# Substitutions in a nanobody designed against an Hsp90 activator homologue

The target was the Activator of Hsp90 ATPase homologue 1/2-like C-terminal domain-containing protein from unclassified Chloroflexota.

Target sequence: MAVETKVIERVITIDAPPATVFRLLTDPAQYVRWKGKLAELEPQPGGKFRVEFASTKDIAAGKYVEVIRDRRVVFTWGWEGNEMVPPGSSTVEIDLEPTGSGTRLRLVHRGLPDGAVTSHTEGWDYFLPRLVDVGAGREPREAPEAEAKR

Starting nanobody, numbered sequentially along the chain: EVQLVESGGGLVQPGGSLRLSCAASGRTSIFASMGWYRQAPGKGRELVAGIRGFSGNTGYADSVKGRFTISRDNAKNTLYLQMNSLRPEDTAVYYCAFKDFSYLSDDDDEYAYWGQGTLVTVSS

Co-folded model of the target and the binder:
Amino acid sequence: MAVETKVIERVITIDAPPATVFRLLTDPAQYVRWKGKLAELEPQPGGKFRVEFASTKDIAAGKYVEVIRDRRVVFTWGWEGNEMVPPGSSTVEIDLEPTGSGTRLRLVHRGLPDGAVTSHTEGWDYFLPRLVDVGAGREPREAPEAEAKR
Amino acid sequence: EVQLVESGGGLVQPGGSLRLSCAASGRTSIFASMGWYRQAPGKGRELVAGIRGFSGNTGYADSVKGRFTISRDNAKNTLYLQMNSLRPEDTAVYYCAFKDFSYLSDDDDEYAYWGQGTLVTVSS
């Protein structure tokens, strides 16, 4: 039985030039301002992509596939120790386009099994707004919460 | 204020099964890490099973591997523990715990919220 695989796609606008956004994606010290606690990033084809999330102890890992300065970053993705989405099992593609005073960022995450699409969509819907905030010089927003009952 | 309510405990014969539930109400992160702990009479609280908030990776105490399964339902904000092949040494009060999403804490043992517990008794 074939498993249908869906693609996650998001387009956002960041009030920063492409070089700034590119550094937020590829420089470990900049990356952790919006995502993760510790990043090990070697942004060239075959280079390491590894991000630790201290609060959950999760480790996202993969390898860079394509890196074009200020324009495009492609890396593989998965979770260390995860059978459904192991490291290298899916691919994240990010394209940057200058737009007036800012950057249009297109993110595509492919190759996730159907059972992982919803959780990874929720993850990107949390982290991409934080990237927008940091890019604009704002404090990154907090995690979404369940509605409080009084 | 977050409240955790465990249910599903009870009296069961050795070899039997139980399913524990932990329903959370109030403000929690959709990325909360969650776990089940247990405390037998006269003993300390021990980790039974956990699930990590982002990856969904699970971990188990050696004493329950292959017999217990942790799972979560984010839509219902509910954590489950399926307990199969129960033994008398599994007798304990079982507690659920949620750790809210935080970049400030590196300690797996620092859960922010705890339930009041549900008793599981496995008797011959």
């Amino acid at each position: 039985m074939a498993v249908e695989t869906k693609v996650i796609e998001r387009v956002i606008t960041i009030d920063a030039p492409p070089a700034t956004v590119f550094r937020l994606l590829t420089d470990p010290a900049q990356y952790v301002r919006w995502k993760g606690k510790l990043a090990e990033l070697e942004p060239q084809p075959g280079g390491k992509f590894r991000v630790e999330f201290a609060s959950t102890k999760d480790i996202a890992a993969g390898k860079y596939v394509e890196v074009i300065r200020d324009r495009r970053v492609v890396f593989t993705w998965g979770w260390e120790g995860n059978e459904m989405v192991p490291p290298g099992s899916s691919t994240v593609e990010i394209d940057l386009e200058p737009t007036g005073s800012g950057t249009r960022l297109r993110l595509v995450h492919r190759g996730l099994p159907d059972g992982a699409v919803t959780s990874h969509t929720e993850g990107w819907d949390y982290f991409l707004p934080r990237l927008v905030d940091v890019g604009a010089g704002r404090e990154p927003r907090e995690a979404p919460e369940a509605e409080a009952k009084r | 204020e977050v409240q955790l309510v465990e249910s599903g405990g009870g009296l069961v014969q050795p070899g039997g099964s139980l399913r524990l539930s932990c329903a959370a109400s109030g403000r929690t992160s959709i990325f909360a890490s969650m776990g089940w702990y247990r405390q037998a009479p006269g003993k300390g609280r021990e980790l039974v099973a956990g699930i990590r908030g982002f990856s969904g990776n699970t971990g188990y105490a050696d004493s329950v591997k292959g017999r217990f399964t942790i799972s979560r339902d984010n839509a219902k904000n509910t954590l489950y523990l399926q307990m199969n092949s129960l033994r008398p040494e599994d007798t304990a009060v079982y507690y659920c715990a949620f750790k809210d999403f935080s970049y400030l804490s590196d300690d797996d043992d620092e859960y922010a919220y705890w339930g009041q517990g549900t008793l599981v008794t496995v008797s011959s």

All structures and binding outcomes described here were computed rather than measured.

## 1. Positions 100, 104 and 105

The first mutant changed the binder's CDR3 with aspartate 100 to proline, leucine 104 to serine and serine 105 to aspartate, and predicted binding was stronger. Pro100 gained a glancing contact with target Ser55, position 104 still had no steady partner, and position 105 still grazed target Ala54. Binder Lys99 and Tyr103 gained hydrogen bonds to the target backbone at Ser55 and Lys35, respectively. Proline restricts backbone motion and may have helped shape the loop, but no substitution was isolated. All three entered the parent sequence.

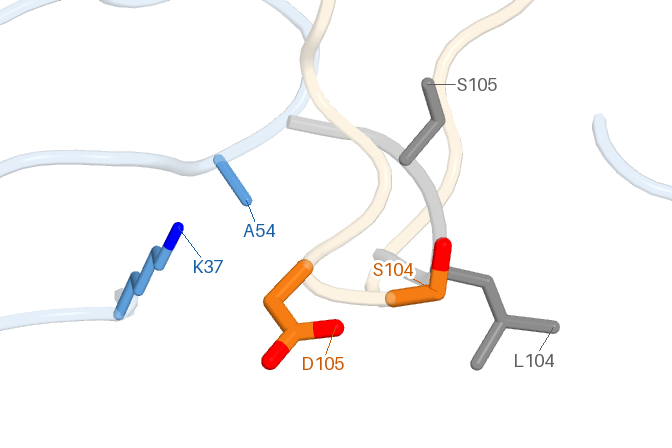
Serine 105 to aspartate and leucine 104 to serine near target Lys37 and Ala54, with the old binder laid onto the new pose (old side chains gray, new orange, target residues blue). Throughout, dashed lines are the polar contacts of just the one model drawn; only those that persist from model to model count as bonds in the text.

## 2. Position 29

Serine 29 to phenylalanine, in CDR1, strengthened predicted binding. The serine had hydrogen-bonded to target Glu145, whereas the phenylalanine only brushed it, so the contacts did not explain the gain. Phe29 was carried forward.

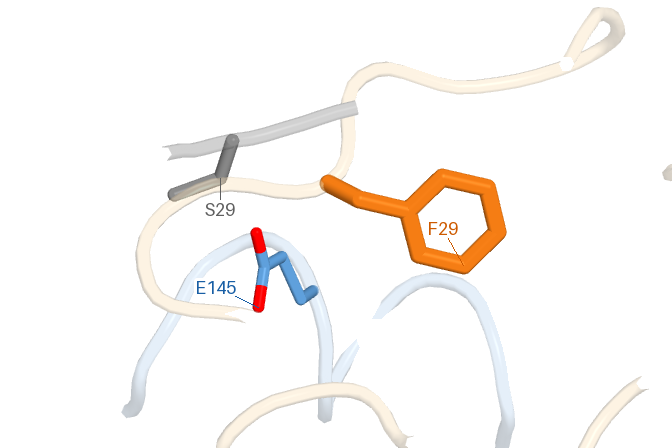
Serine 29 to phenylalanine beside target Glu145.

## 3. Positions 102 and 105

Serine 102 to alanine with aspartate 105 to alanine left predicted binding about the same. Position 102 hydrogen-bonded to target Ser55 through its backbone, which alanine could also do. Position 105 gave up only faint contacts with target Lys37 and Ala54. Neither CDR3 side chain seemed essential, and the parent sequence stayed.

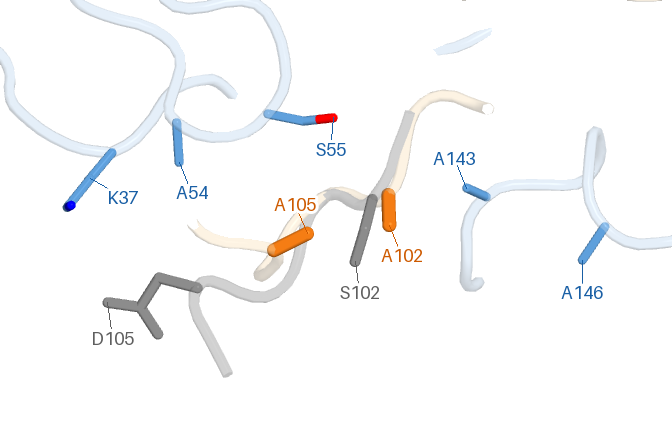
Serine 102 to alanine and aspartate 105 to alanine, with target Lys37, Ala54 and Ser55.

## 4. Positions 101, 102 and 103

With phenylalanine 101 to methionine, serine 102 to tryptophan and tyrosine 103 to phenylalanine, predicted binding was weaker. Met101 still lay against target Tyr126 and Ala143 but lost contacts with Ser55 and Glu145. Trp102 reached target Ala146 and Lys149 while losing the backbone bond to Ser55. Phe103, lacking a hydroxyl, lost the tyrosine's hydrogen bonds to the target backbone at Val32, Lys35 and Gly36. The new packing apparently failed to repay these losses, and the mutant was dropped.

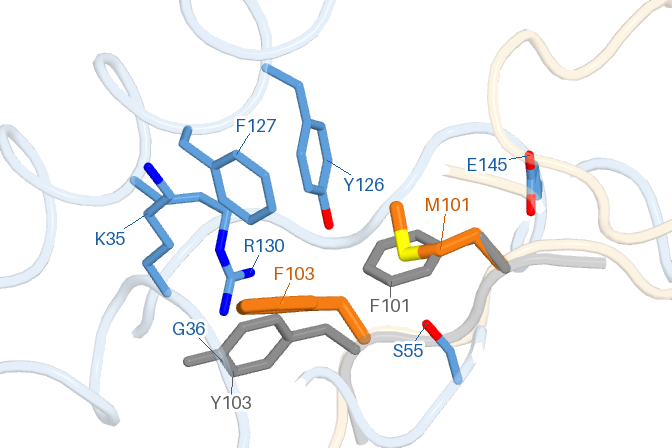
Tyrosine 103 to phenylalanine and phenylalanine 101 to methionine, with target Lys35, Gly36, Ser55 and Tyr126.

## 5. Positions 29 and 32

Predicted binding weakened with phenylalanine 29 to serine and alanine 32 to glycine. Both CDR1 positions lost light contact with target Glu145, and Ser29 grazed target Pro144 instead. Undoing the earlier gain at 29 could account for this, though glycine may also have loosened the loop. Neither substitution was kept.

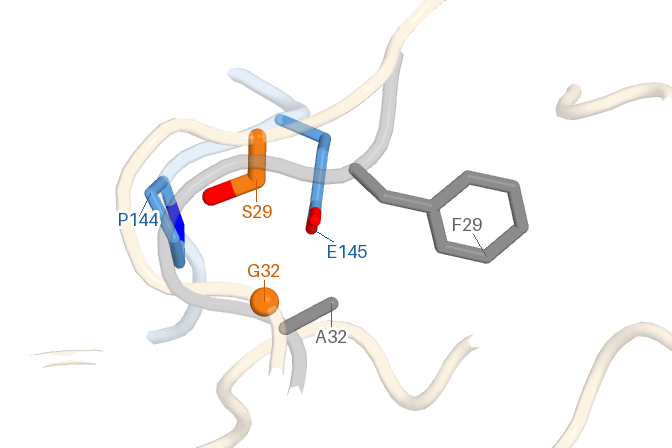
Phenylalanine 29 to serine and alanine 32 to glycine near target Pro144 and Glu145.

## 6. Positions 53 and 103

Glycine 53 to arginine, in CDR2, with tyrosine 103 to phenylalanine made predicted binding far weaker. Phe103 retained packing against target Phe127 and Arg130 but again lost the tyrosine's hydrogen bonds, while Arg53 hardly met target Asp58. The binder shifted, separating its Phe54 from target Thr56 and its Phe101 and Ser102 from target Ser55. A bulky replacement for glycine may have distorted CDR2, although its effect was not isolated. The parent sequence stood.

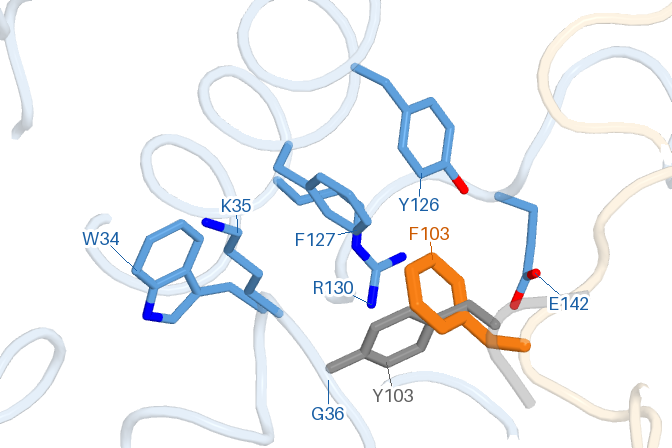
Tyrosine 103 to phenylalanine among target Trp34, Lys35, Gly36, Phe127 and Arg130.

## 7. Positions 28 and 103

Threonine 28 to serine with tyrosine 103 to aspartate gave stronger predicted binding. Position 28 touched the target only lightly before and after. Asp103 gave up the tyrosine's bonds to the target backbone, but formed a salt bridge with target Arg130 and both packed against and hydrogen-bonded to Tyr126. A carboxylate plausibly suited this helix, which offered a positive charge beside a hydroxyl. Binder Phe31 and Pro100 also settled against target Glu145. Both substitutions joined the parent sequence, their contributions unseparated.

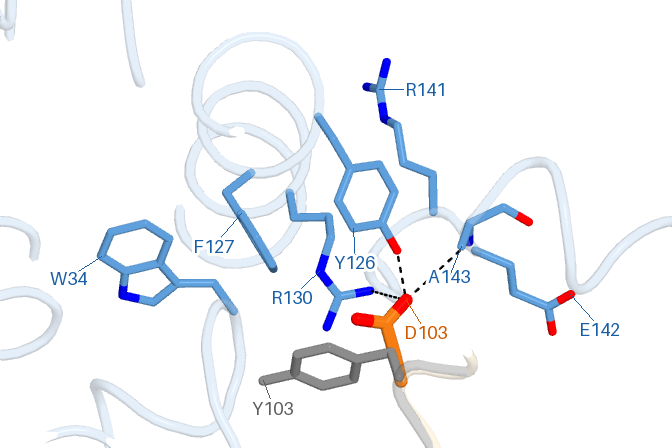
Tyrosine 103 to aspartate beside target Tyr126, Phe127 and Arg130.

## 8. Positions 29 and 57

Phenylalanine 29 to histidine and asparagine 57 to glycine weakened predicted binding sharply. In CDR2, Asn57 had hydrogen-bonded to a target loop at Asn82 and the backbone of Glu80, whereas glycine merely skimmed Asn82. His29 gained packing against target Ala146, but binder Phe31 lost its hold on target Glu145, and binder Ser55 its packing against target Asp58. Removing the amide probably contributed, as may the disturbance to CDR1. The mutant was set aside.

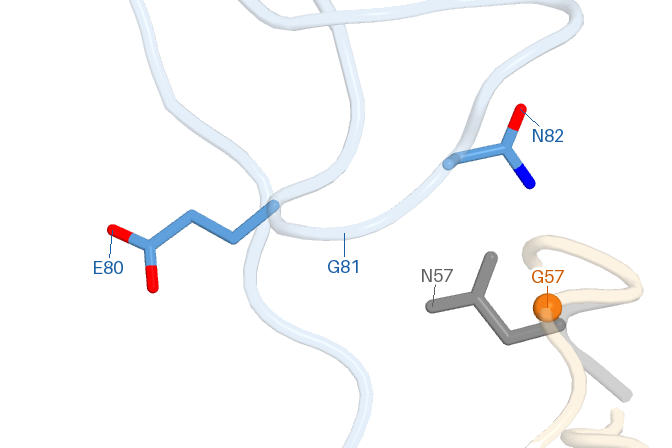
Asparagine 57 to glycine beside target Glu80, Gly81 and Asn82.

## 9. Positions 29, 53 and 57

For phenylalanine 29 to arginine, glycine 53 to aspartate and asparagine 57 to serine, predicted binding was far weaker. Arg29 only brushed target Glu145, as phenylalanine had. Asp53 put a negative charge near target Glu122, a likely repulsion, and the shorter Ser57 bonded to target Asn82 but no longer to Glu80. The binder moved, and its Phe31 left target Glu122 and Gly123. New contacts, including a salt bridge from binder Arg52 to target Asp58, evidently did not compensate. Nothing was retained.

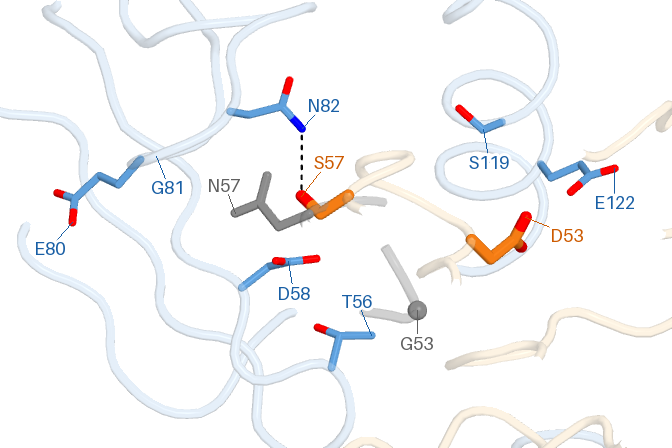
Asparagine 57 to serine and glycine 53 to aspartate, with target Asp58, Glu80, Asn82 and Glu122.

## 10. Position 107

Aspartate 107 to serine, in CDR3, made little difference to predicted binding. Neither residue had a lasting target contact, which probably explained the tolerance, although binder Ile30 and Phe31 each lost a contact with target Glu145. The parent sequence kept Asp107.

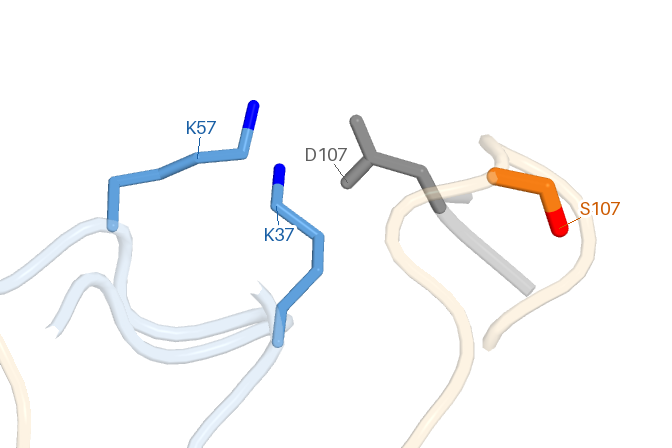
Aspartate 107 to serine, with target Lys37 and Lys57.

## 11. Positions 27, 53 and 103

Arginine 27 to histidine, glycine 53 to glutamine and aspartate 103 to alanine produced much weaker predicted binding. His27 still rested on target Glu145 but lost arginine's bond to that residue's backbone and its reach to Ala148. Ala103 could not form the salt bridge with target Arg130, and Gln53 scarcely touched target Asp58. As before, replacing Gly53 accompanied a large loss, suggesting a need for glycine's small size or flexibility, though other substitutions were present each time. The mutant was discarded.

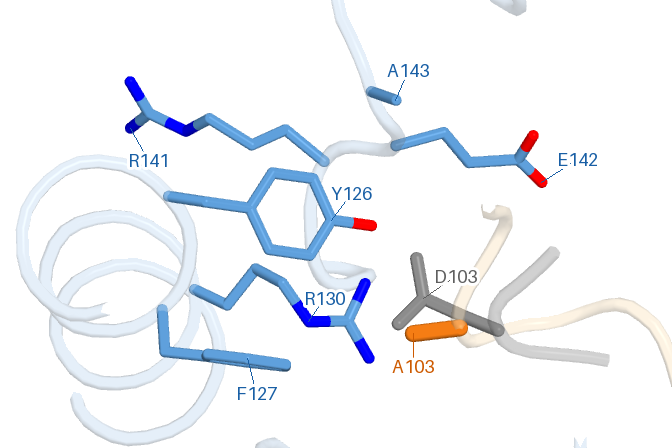
Aspartate 103 to alanine near target Tyr126 and Arg130.

## 12. Positions 57, 101 and 105

Asparagine 57 to valine, phenylalanine 101 to tyrosine and aspartate 105 to glycine together weakened predicted binding. Val57 lay against target Gly81 and Asn82, but its nonpolar side chain could not replace asparagine's hydrogen bonds. Tyr101 traded packing against target Tyr126 for Thr56 and Phe127, adding a backbone bond to Glu145. Gly105 exchanged contact with target Lys37 for a backbone bond to target Ser55. The lost bonds at 57 were one plausible cause, and the parent sequence remained.

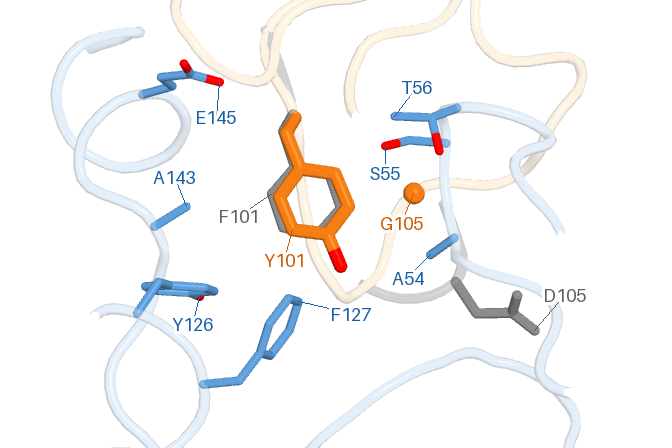
Phenylalanine 101 to tyrosine and aspartate 105 to glycine, with target Ser55, Thr56, Tyr126 and Phe127.

## 13. Position 52

After arginine 52 to serine, predicted binding was essentially unchanged. This CDR2 arginine had bonded to the backbone of target Lys57 and leaned on Asp58. Serine hydrogen-bonded to target Asp58 instead, perhaps an even exchange, while binder Asp105 lost its packing against target Lys37. Arg52 stayed.

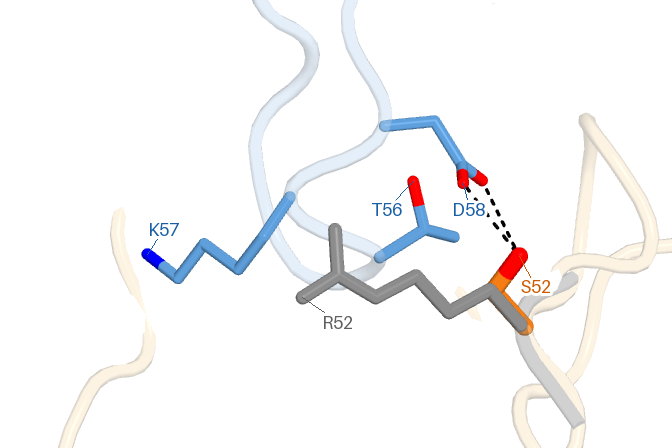
Arginine 52 to serine beside target Thr56, Lys57 and Asp58.

## 14. Positions 27 and 103

Pairing arginine 27 to isoleucine with aspartate 103 to glutamate led to weaker predicted binding. Glu103 preserved the hydrogen bond to target Tyr126 and the salt bridge with Arg130. Ile27, however, made no stable contact, and binder Ile30 and Phe31 lost their backbone bonds to target Glu145. The contacts thus pointed to CDR1, although a cost from the longer glutamate could not be excluded. Neither substitution was adopted.

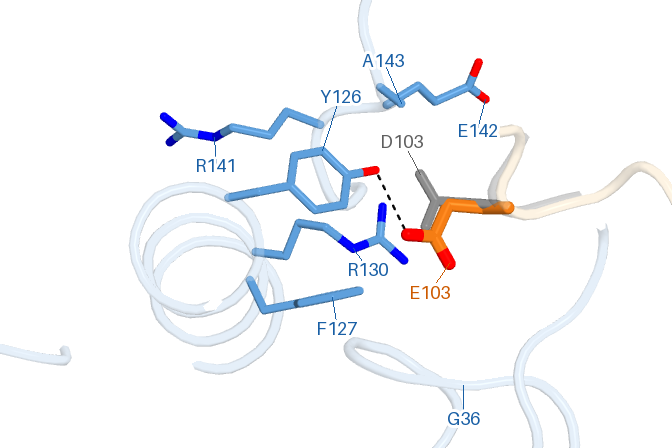
Aspartate 103 to glutamate near target Tyr126 and Arg130.

## 15. Position 33

Serine 33 to tryptophan, in CDR1, weakened predicted binding. Serine had grazed target Thr56, tryptophan found no steady partner, and binder Ser102 gained a backbone-to-backbone bond with target Ser55. These contacts did not explain the loss, though the large ring may have crowded the binder's own loops. Ser33 was retained.

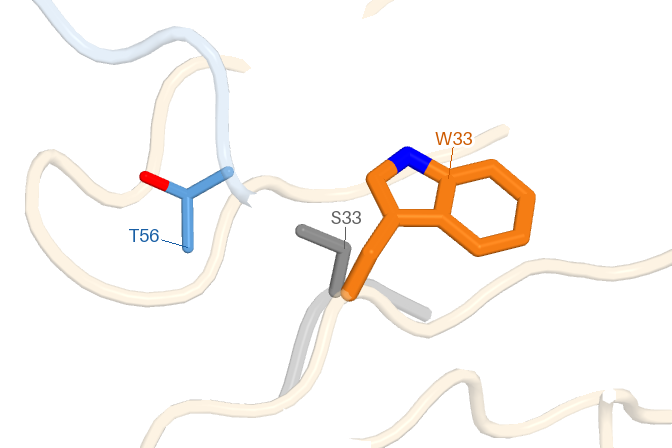
Serine 33 to tryptophan, with target Thr56.

## 16. Positions 33 and 103

With serine 33 to threonine and aspartate 103 to glycine, predicted binding held roughly level. Thr33 lightly touched target Ser55 and Thr56. Gly103 lost the salt bridge, but in a shifted pose its backbone bonded to target Tyr126, Arg130 and Glu142, and binder Phe101 gained packing against target Phe53 and Phe127. These gains may have offset both the missing charge and CDR1's lost contacts with target Glu145. The parent sequence was unchanged.

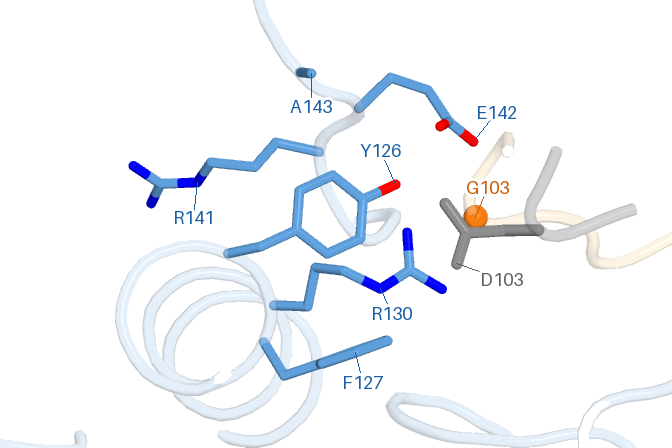
Aspartate 103 to glycine among target Tyr126, Arg130 and Glu142.

## 17. Positions 52 and 103

Arginine 52 to histidine plus aspartate 103 to phenylalanine left predicted binding weaker. His52 remained engaged, hydrogen-bonding to target Asp58 and the backbone of Thr56. Phe103 lay against target Tyr126, Phe127 and Arg130 without polar bonds, and binder Ile30 and Phe31 lost contacts with target Glu145. Every mutant carrying Phe103 had lost ground, suggesting that packing alone served this site poorly, though that substitution never came by itself. This pair was not kept.

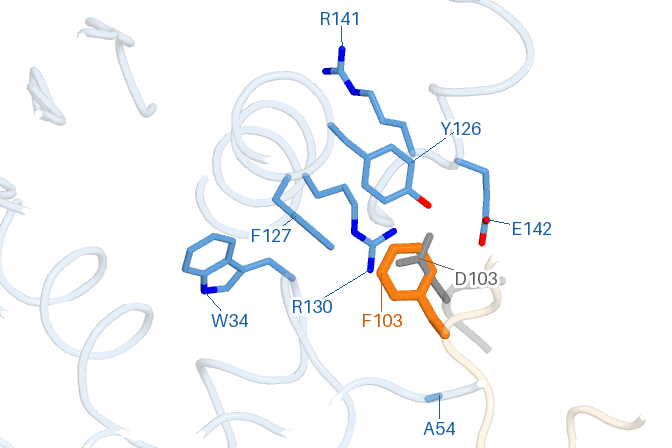
Aspartate 103 to phenylalanine beside target Tyr126, Phe127 and Arg130.

## 18. Position 102

Serine 102 to asparagine gave similar predicted binding to the parent sequence. As with alanine, the backbone bond to target Ser55 survived, which probably explained the tolerance. Binder Phe101 gained packing against target Ser55, while binder Asp105 lost it against target Lys37. Ser102 remained.

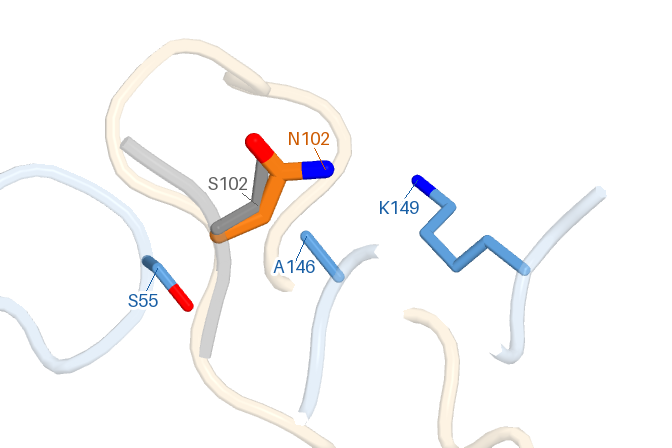
Serine 102 to asparagine, with target Ser55, Ala146 and Lys149.

## What the predictions favor

The best design was mutant 7, with far stronger predicted binding than the start and an interface modelled with moderate confidence. It carried threonine 28 to serine, serine 29 to phenylalanine, aspartate 100 to proline, tyrosine 103 to aspartate, leucine 104 to serine and serine 105 to aspartate.

Final sequence: EVQLVESGGGLVQPGGSLRLSCAASGRSFIFASMGWYRQAPGKGRELVAGIRGFSGNTGYADSVKGRFTISRDNAKNTLYLQMNSLRPEDTAVYYCAFKPFSDSDDDDDEYAYWGQGTLVTVSS

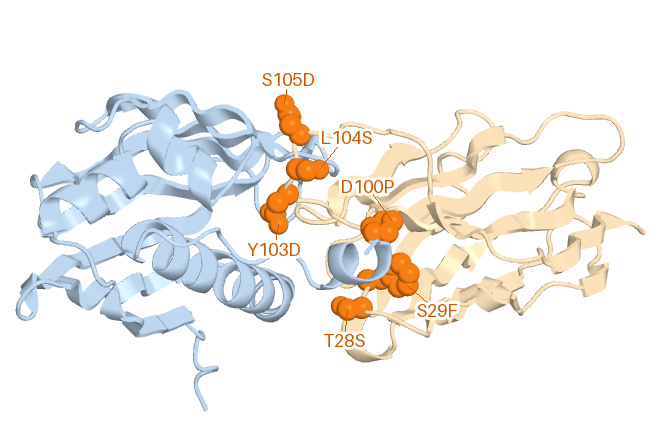
The whole final complex, with the target pale blue, the binder pale orange and side chains that differ from the start as orange spheres.

In CDR1, the predictions favor a long hydrogen-bond donor, Arg27, and a backbone at positions 30 to 32 placed to bond with target Glu145. Hydrophobic Ile30 and Phe31, never varied, covered the target helix around Glu122. Phe29 was preferred to serine despite making little contact.

In CDR2, they favor glycine at 53 and the Asn57 amide facing target Glu80 and Asn82. Binder Phe54 sat among target Phe53, Trp79 and Phe127, and binder Ser55 bonded to target Asp58, though neither was varied. Position 52 accepted either arginine or serine.

In CDR3, they favor the loop containing Pro100, with Phe101 against target Tyr126 and Ala143, and a modest side chain at 102 that preserves the backbone bond to target Ser55. Position 103 fared best with polar bonds to target Tyr126 and Arg130, supplied by aspartate or by a glycine backbone.

The predictions argue against tryptophan at binder position 33. On the less certain evidence of combined substitutions, they also discourage replacing Gly53, shortening Arg27, removing the Asn57 amide or placing phenylalanine at 103.